# A nanobody against the quinol monooxygenase YgiN

A helix tyrosine marked this site on YgiN, a quinol monooxygenase from Cytophagales. It belonged to a helical surface of lysines and hydrophobic side chains, next to a strand whose backbone was open to hydrogen bonding.

Target sequence: MALSTEQAFSQPKPQLVRMAQIVVDPAQLEAYNAALKEEIDASIRLEPGVLTLYAMSEKDNPTHITILEIYADSAAYKAHIQTPHFLKYKTGTKDMVTSLKLVETVPLIPGMKIKE

Starting nanobody: QVQLVESGGGLVQAGGSLRLSCAASGRTSRINTIGWFRQAPGKEREIVGAIRWEGGSTYYADSVRGRVTISRDYAQNTVYLQMNSLKPEDTAVYYCAASFAETPKPMEDPGEYDYWGQGTQVTVSS

Folding the sequences together gives this model.
């Protein structure tokens, strides 16, 4: 059951999918969430290559935040991190974030979409 | 709450060598990666190389591979960029930068870095 050459040729270019795992200073959580909302809203509105920035916090531990990030490709990611709205977020929150872990992932089901 | 100060820039003839220093202070325990970047006039800031704060593994851009070495002095919290066989196209302002992100891959893009030094000028004469 080896993957066929035909499947390889028909596969779309892989999206870049990763998770950011963030711990926020509790005293600055409200300010951090506001900055994150502004950045995500601008990114989704302005950047066709930013497909998902789905931010969530642990139910019983709101300082622990995960963002599912999906970009059309590596070029879209590189463009995203050079935007004024990303840089404003990055600069403004650098002292609010106590821990950041970037987890690279491989999509198990290519082409999955968040259903509307 | 990390501060980075570059030093060691200057004028050097083509074929020469120069060692840049990046002294880190403040909450240096937050640092996961130190990167060296450069920006020539009219160009975008580009990666030269990077070093993991822990373990000391290094990454080098193709344009400088074989001519530069990045190392760390653990006692002084200082990272060095040794540049050899310098060319006029190496003329630029050189920056060090620090990233908090725990990541398995080298961080090549400036937007992935959290703190920046003010830069040191390197000029390579022909």

Every structure and binding effect described here was predicted by computation, not measured. Residues are numbered sequentially along each chain, not by an antibody scheme. All substitutions were in the binder, and each mutant was built from and compared with the parent sequence, meaning the best design up to that point.

## CDR3 across the helices and the strand

The first mutant carried E112Y. In CDR3, the binder's Glu112 had hydrogen-bonded to target Tyr77 and rested against both that ring and Ile81. After E112Y, predicted affinity was far lower, and the nanobody could not be placed reliably on the target. A bulky phenol probably could not reproduce the carboxylate's fit and hydrogen bond.

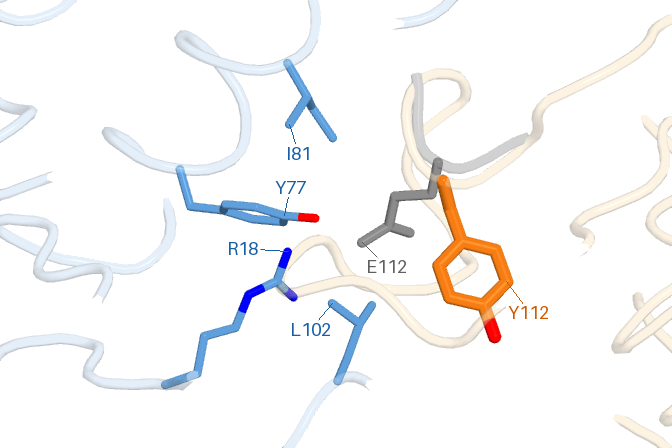
E112Y is overlaid on the parent's pose, with the old side chain gray, the new one orange and target Arg18, Tyr77, Ile81 and Leu102 blue. Only one of the repeated predictions is pictured each time, with dashes for its possible hydrogen bonds; some don't hold up in repeat predictions, and the text doesn't count them.

A101Y and D114F came together. Binder Ala101 had nestled against target Leu100 and Leu102, while Asp114 had formed a salt bridge with target Lys90. This variant was expected to bind much more weakly than the parent sequence, and its modelled position was uncertain. Crowding at the strand, loss of the charge pair or both could have been responsible.

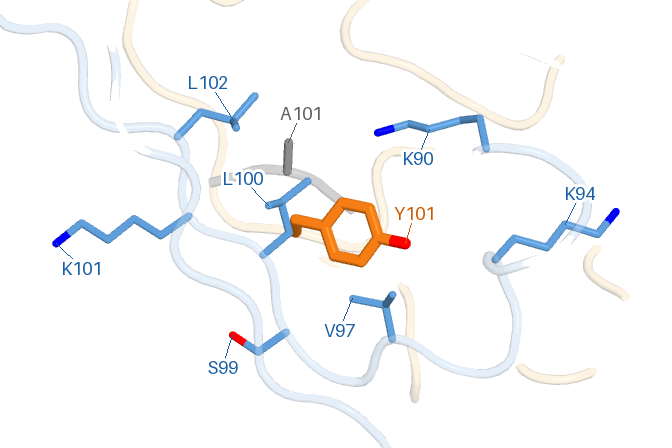
A101Y is shown with target residues including Leu100, Lys101 and Leu102.

The next mutant combined R30H and E102W. Arg30 in CDR1 had hydrogen-bonded to the backbone of target Lys94 and Val97. Binder Glu102 had paired its backbone with those of target Leu100 and Leu102 and lain against Lys101. Computed binding deteriorated sharply, leaving no dependable complex. Histidine may have lacked arginine's reach, and tryptophan removed a negative charge beside a lysine, but the two effects could not be separated.

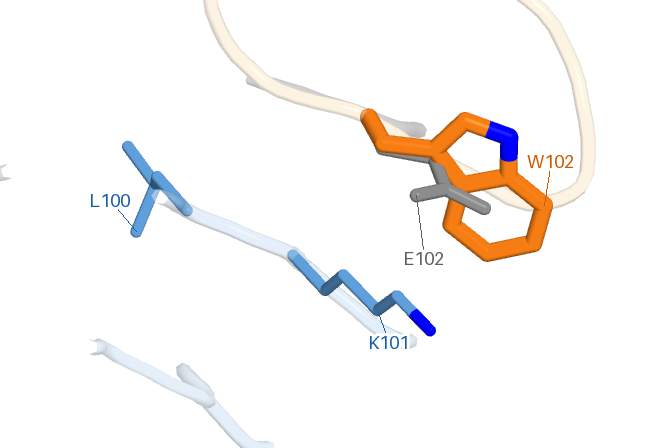
E102W appears beside target Leu100 and Lys101.

E108L changed a CDR3 glutamate that had made no lasting contact with the target. The substitution boosted predicted affinity and was carried forward. Leu108 made no lasting contact either, and the salt bridge from binder Lys105 to target Glu104 disappeared, so the contacts did not explain the gain.

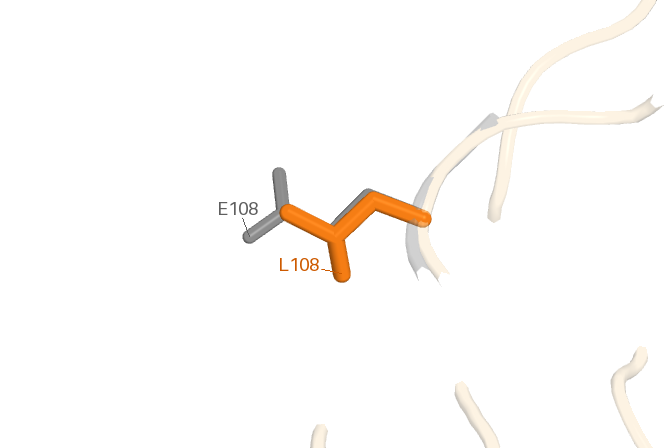
E108L is shown with no target residue near enough to draw.

## Around the target's lysines and the strand edge

R30K was paired with Y113I. Arg30 had bonded to the target backbone at Lys94 and Val97, whereas binder Tyr113 had only grazed target Lys90. Taken together, the two appeared to disfavor binding strongly in the model. Lys30 merely brushed arginine's former partners, and Ile113 remained marginal. Binder Glu112 left target Ile81 and gained a salt bridge to Arg18, while binder Pro104 met target Glu104. Losing the guanidinium group, which can donate several hydrogen bonds at once, was a plausible cause, although Y113I may have contributed.

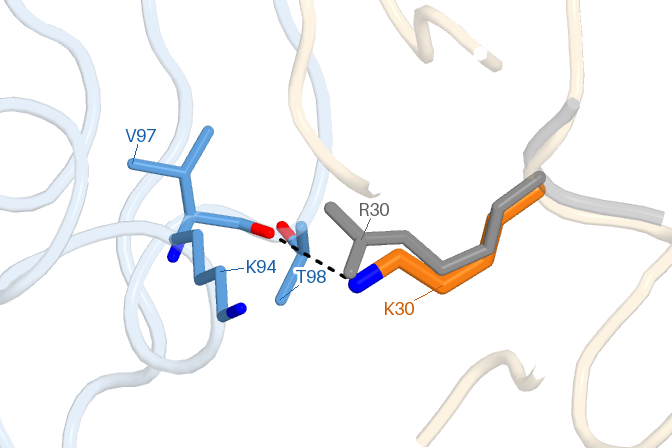
R30K is shown near target Lys94, Val97 and Thr98.

F100W and Y113W enlarged two aromatic side chains. Binder Phe100 had lain against target Lys94, Val97 and Leu100, with Tyr113 at the fringe of target Lys90. After these substitutions, computed affinity was far lower, and no convincing binding arrangement emerged. One or both indoles may have been hard for the loop to accommodate.

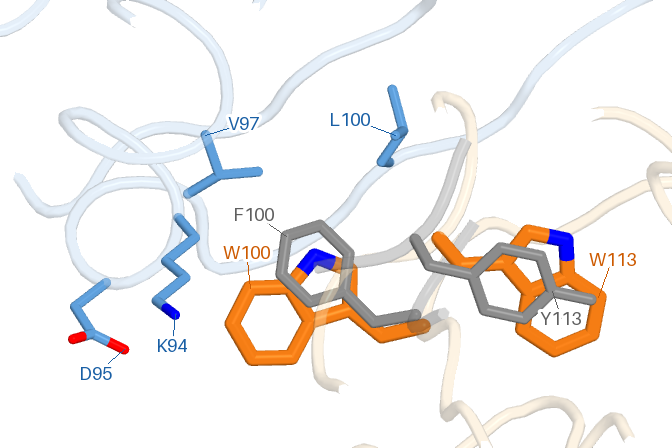
F100W and Y113W appear with target Lys94, Asp95, Val97 and Leu100.

P104A came with the reversion L108E. Binder Pro104 had lightly touched target Leu102 and Glu104, and Leu108 had lacked a stable partner. The variant was predicted to bind about as well as the parent sequence, which was retained. Neither new residue held a target contact. Since undoing E108L might have been expected to cost something, either alanine compensated or the benefit of leucine depended on its surroundings.

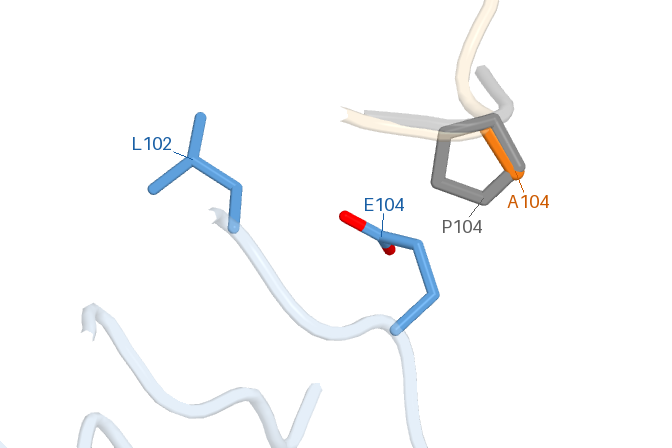
P104A is shown beside target Leu102 and Glu104.

D109S and D114R replaced two binder aspartates. Asp109 had leaned on target Lys78 and Ile81, forming a salt bridge with the lysine, and Asp114 had paired with target Lys90. Modelled binding deteriorated greatly, and the nanobody had no well-defined placement. Removing two negative charges and adding a positive one probably suited this lysine-rich surface poorly.

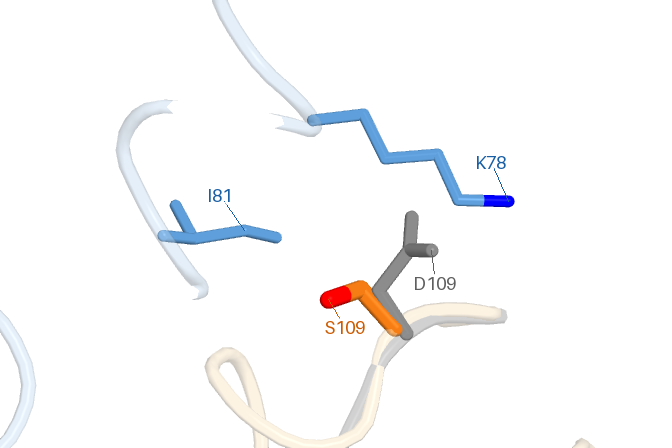
D109S is overlaid on the parent's pose next to target Lys78 and Ile81.

A101G and T103S each removed a methyl group. Binder Ala101 had contacted target Leu100 and Leu102, and Thr103 had shared the latter. The pair compromised predicted affinity. Gly101 scarcely reached target Leu100, whereas Ser103 kept its contact. Binder Pro104 gained packing and Lys105 a salt bridge, both with target Glu104. The lost alanine packing, perhaps with added backbone flexibility, seemed the likelier cause, though neither substitution was tested alone.

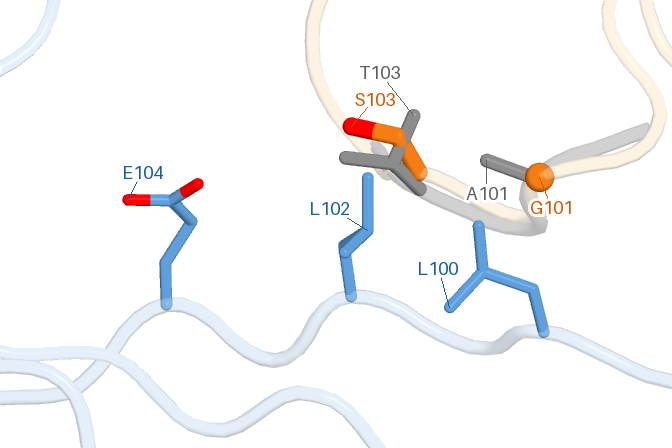
T103S and A101G appear with target Leu100, Leu102 and Glu104.

## The helical face around target Ile81

The next mutant joined N32Y in CDR1 to G111P in CDR3. Asn32 had made no persistent target contact, and Gly111 had skimmed target Ile81, Phe86, Leu87 and Lys90. As a pair, they appeared to favor binding in the prediction, and both entered the parent sequence. Pro111 settled against target Ile81 and Leu87, while Tyr32 found no steady partner. Binder Pro104 also packed against target Glu104, and Asp114 gained a backbone hydrogen bond to target Lys94. Proline may have supplied nonpolar surface and stiffness, but an indirect effect of Tyr32 was also possible.

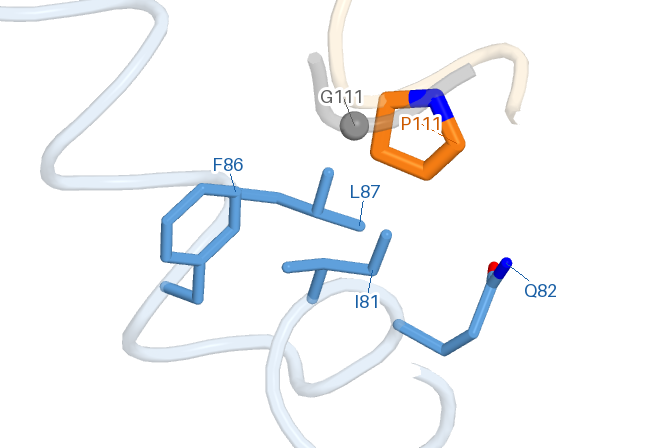
G111P is shown facing target Ile81, Gln82, Phe86 and Leu87.

D109Y and D114W followed. Asp109 had formed a salt bridge with target Lys78 and touched Ile81, while Asp114 had held a salt bridge to target Lys90 and its backbone hydrogen bond to Lys94. After both substitutions, predicted affinity was higher, and this mutant became the parent sequence.

Tyr109 covered target Tyr77, Lys78 and Ile81, and Trp114 spanned target Lys90, Lys94 and Leu100. Binder Pro111 and Tyr113 gained backbone hydrogen bonds to target Lys90, while binder Gln1 and Phe100 lost their packing against target Asp95 and Lys94, respectively. Lysine has a long hydrocarbon stem beneath its charge, and broad rings lying against such stems and their nonpolar neighbors probably outweighed the lost salt bridges. Each ring's share remained unknown.

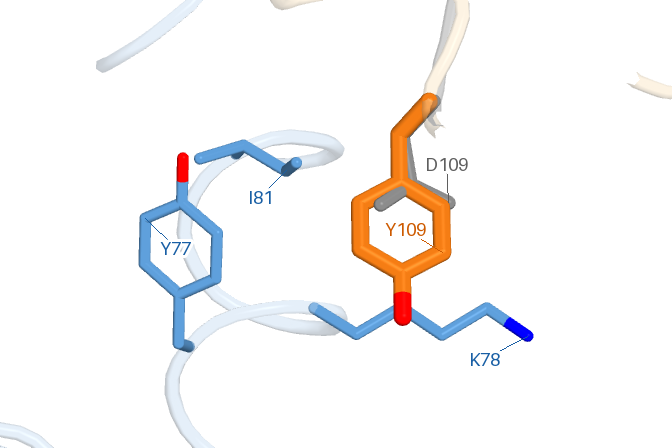
D109Y appears with target Tyr77, Lys78 and Ile81.

P111G restored the original glycine. Pro111 had rested on target Ile81 and made a backbone hydrogen bond to Lys90. The variant was expected to bind on par with the parent sequence, which kept its proline. Gly111 made only glancing contact with target Ile81, Phe86 and Lys90. Proline's contacts therefore seemed dispensable in this background, a reason not to credit it alone for the earlier gain.

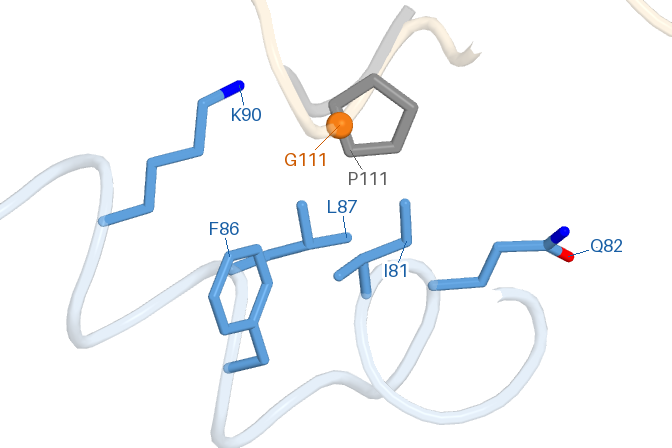
P111G is shown among target Ile81, Gln82, Phe86, Leu87 and Lys90.

P111Y exchanged the same proline, with its contacts to target Ile81 and Lys90, for an aromatic residue. Predicted binding deteriorated severely. Tyr111 reached target Ile81, Gln82 and Leu87, but binder Arg30 lost its hydrogen bond to the backbone of target Lys94. Because both glycine and proline were tolerated, the large ring may have displaced the nanobody even while touching more of the helical face.

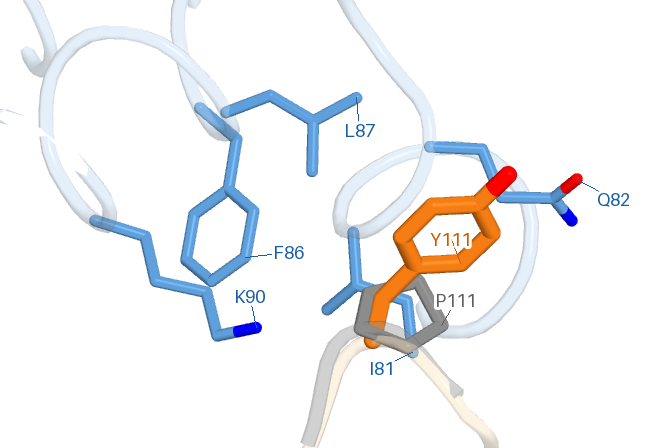
P111Y appears with target residues including Ile81, Gln82 and Leu87.

P111D was then combined with Y113G. Both old residues had made backbone hydrogen bonds to target Lys90, and the proline had also touched Ile81. These substitutions heavily compromised computed affinity, and no reliable complex was obtained. A carboxylate may have been unwelcome beside the hydrophobic patch, and Gly113 may have loosened the loop.

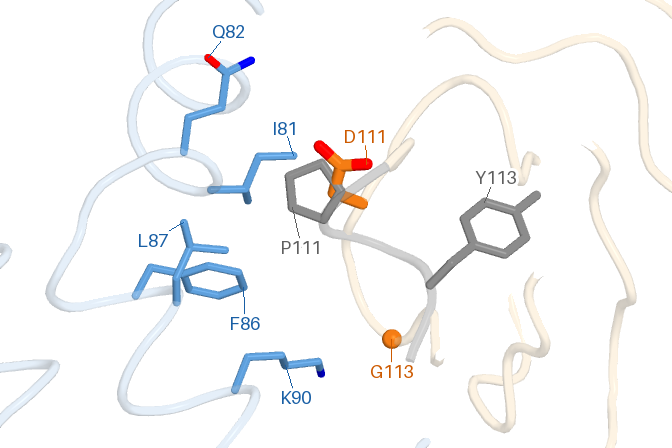
P111D and Y113G are shown with target Ile81, Gln82, Phe86, Leu87 and Lys90.

## Where the strand meets the helices

F100W was next paired with K105Y. In this parent, binder Phe100 had contacted target Val97 and Leu100, and Lys105 had lain against target Glu104, once again forming a salt bridge. Together, the substitutions appeared to disfavor modelled binding. Trp100 kept both contacts and added target Lys94, while Tyr105 kept the packing without the charge pair. The missing salt bridge or an awkward fit of the indole could have accounted for the decline.

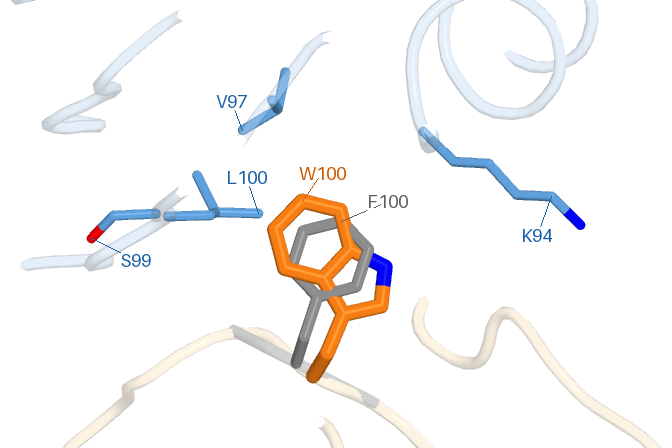
F100W is shown with target Lys94, Val97, Ser99 and Leu100.

F100I put a branched aliphatic side chain where the phenyl ring had met target Val97 and Leu100. After F100I, predicted affinity was lower. Ile100 hardly reached either residue, and binder Tyr113 lost its backbone hydrogen bond to target Lys90. Binder Trp114 picked up target Val97, and Tyr115 hydrogen-bonded to target Asp95, apparently without making up the difference. Hydrophobicity alone seemed insufficient without phenylalanine's reach and flat shape.

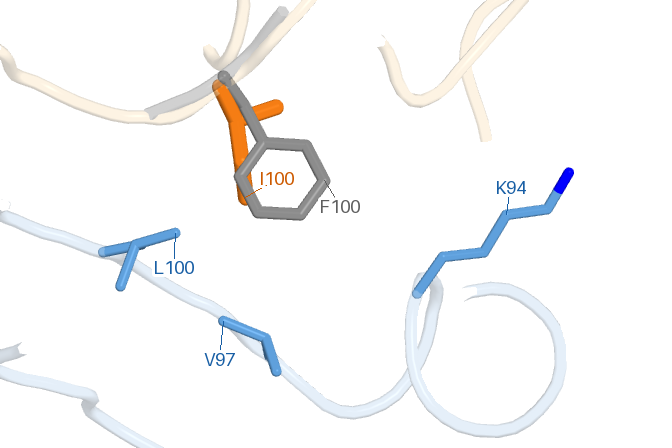
F100I appears beside target Lys94, Val97 and Leu100.

E112P replaced the glutamate that had hydrogen-bonded to target Tyr77 and lain against it and Ile81. This variant was expected to bind far more weakly than the parent sequence, and its placement was unresolved. Proline could not supply the side-chain hydrogen bond and may also have distorted the loop. Alongside E112Y, the result suggested a specific preference for glutamate.

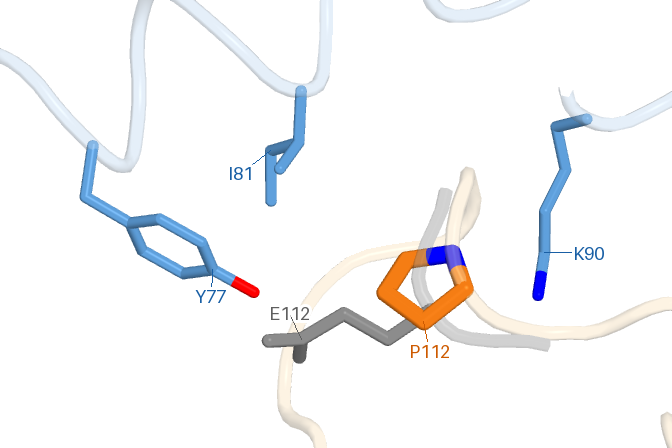
E112P is shown near target Tyr77, Ile81 and Lys90.

K105Y was also tried with W114I. Lys105 had formed a salt bridge with target Glu104, and Trp114 had covered target Lys90, Lys94 and Leu100. Computed binding deteriorated. Tyr105 hydrogen-bonded to target Arg18 and touched Leu102 and Glu104, whereas Ile114 retained only target Lys90. Binder Pro111 gained contact with target Leu87, but it and Tyr113 lost their backbone hydrogen bonds to target Lys90, and binder Arg30 lost its bond to target Lys94. The smaller Ile114 may have supported this network less well, although K105Y lay in both this mutant and an earlier one predicted to be weaker.

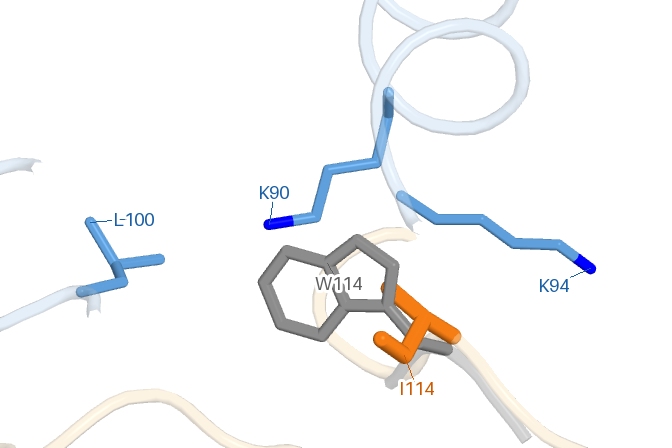
W114I appears with target Lys90, Lys94 and Leu100.

## The whole interface

The best design carried N32Y, E108L, D109Y, G111P and D114W. It was predicted to bind far better than the starting nanobody, with a confidently modelled interface.

Final sequence: QVQLVESGGGLVQAGGSLRLSCAASGRTSRIYTIGWFRQAPGKEREIVGAIRWEGGSTYYADSVRGRVTISRDYAQNTVYLQMNSLKPEDTAVYYCAASFAETPKPMLYPPEYWYWGQGTQVTVSS

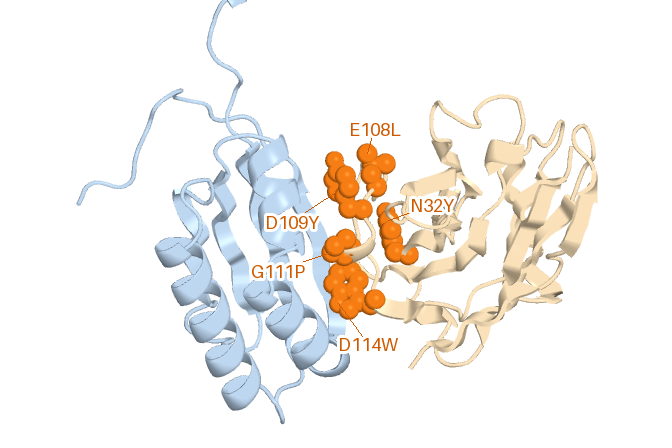
The final complex is shown with the target pale blue, the binder pale orange and the side chains that differ from the start as orange spheres.

The predictions favored a CDR3 that engaged both the strand and the helices. Along the strand, this meant a phenyl ring at binder position 100, a compact alanine at 101, backbone pairing through Glu102, and Thr103 against target Leu102. Lysine was retained at 105 opposite target Glu104, although its salt bridge came and went.

On the helices, the models favored glutamate at binder position 112 for target Tyr77, a small residue such as proline or glycine at 111, and the combination of Tyr109 and Trp114 against the target's lysines. From CDR1, Arg30 held the target backbone. Binder Tyr32 and Leu108 had no evident contact role.

The predictions argued directly against isoleucine at binder position 100, tyrosine at 111, and tyrosine or proline at 112. With less certainty, because the substitutions came in pairs, they also discouraged replacing Arg30, Lys105 or Tyr113, enlarging Phe100, resizing Ala101, placing an acid at 111, and bringing positive charge toward the target's lysines.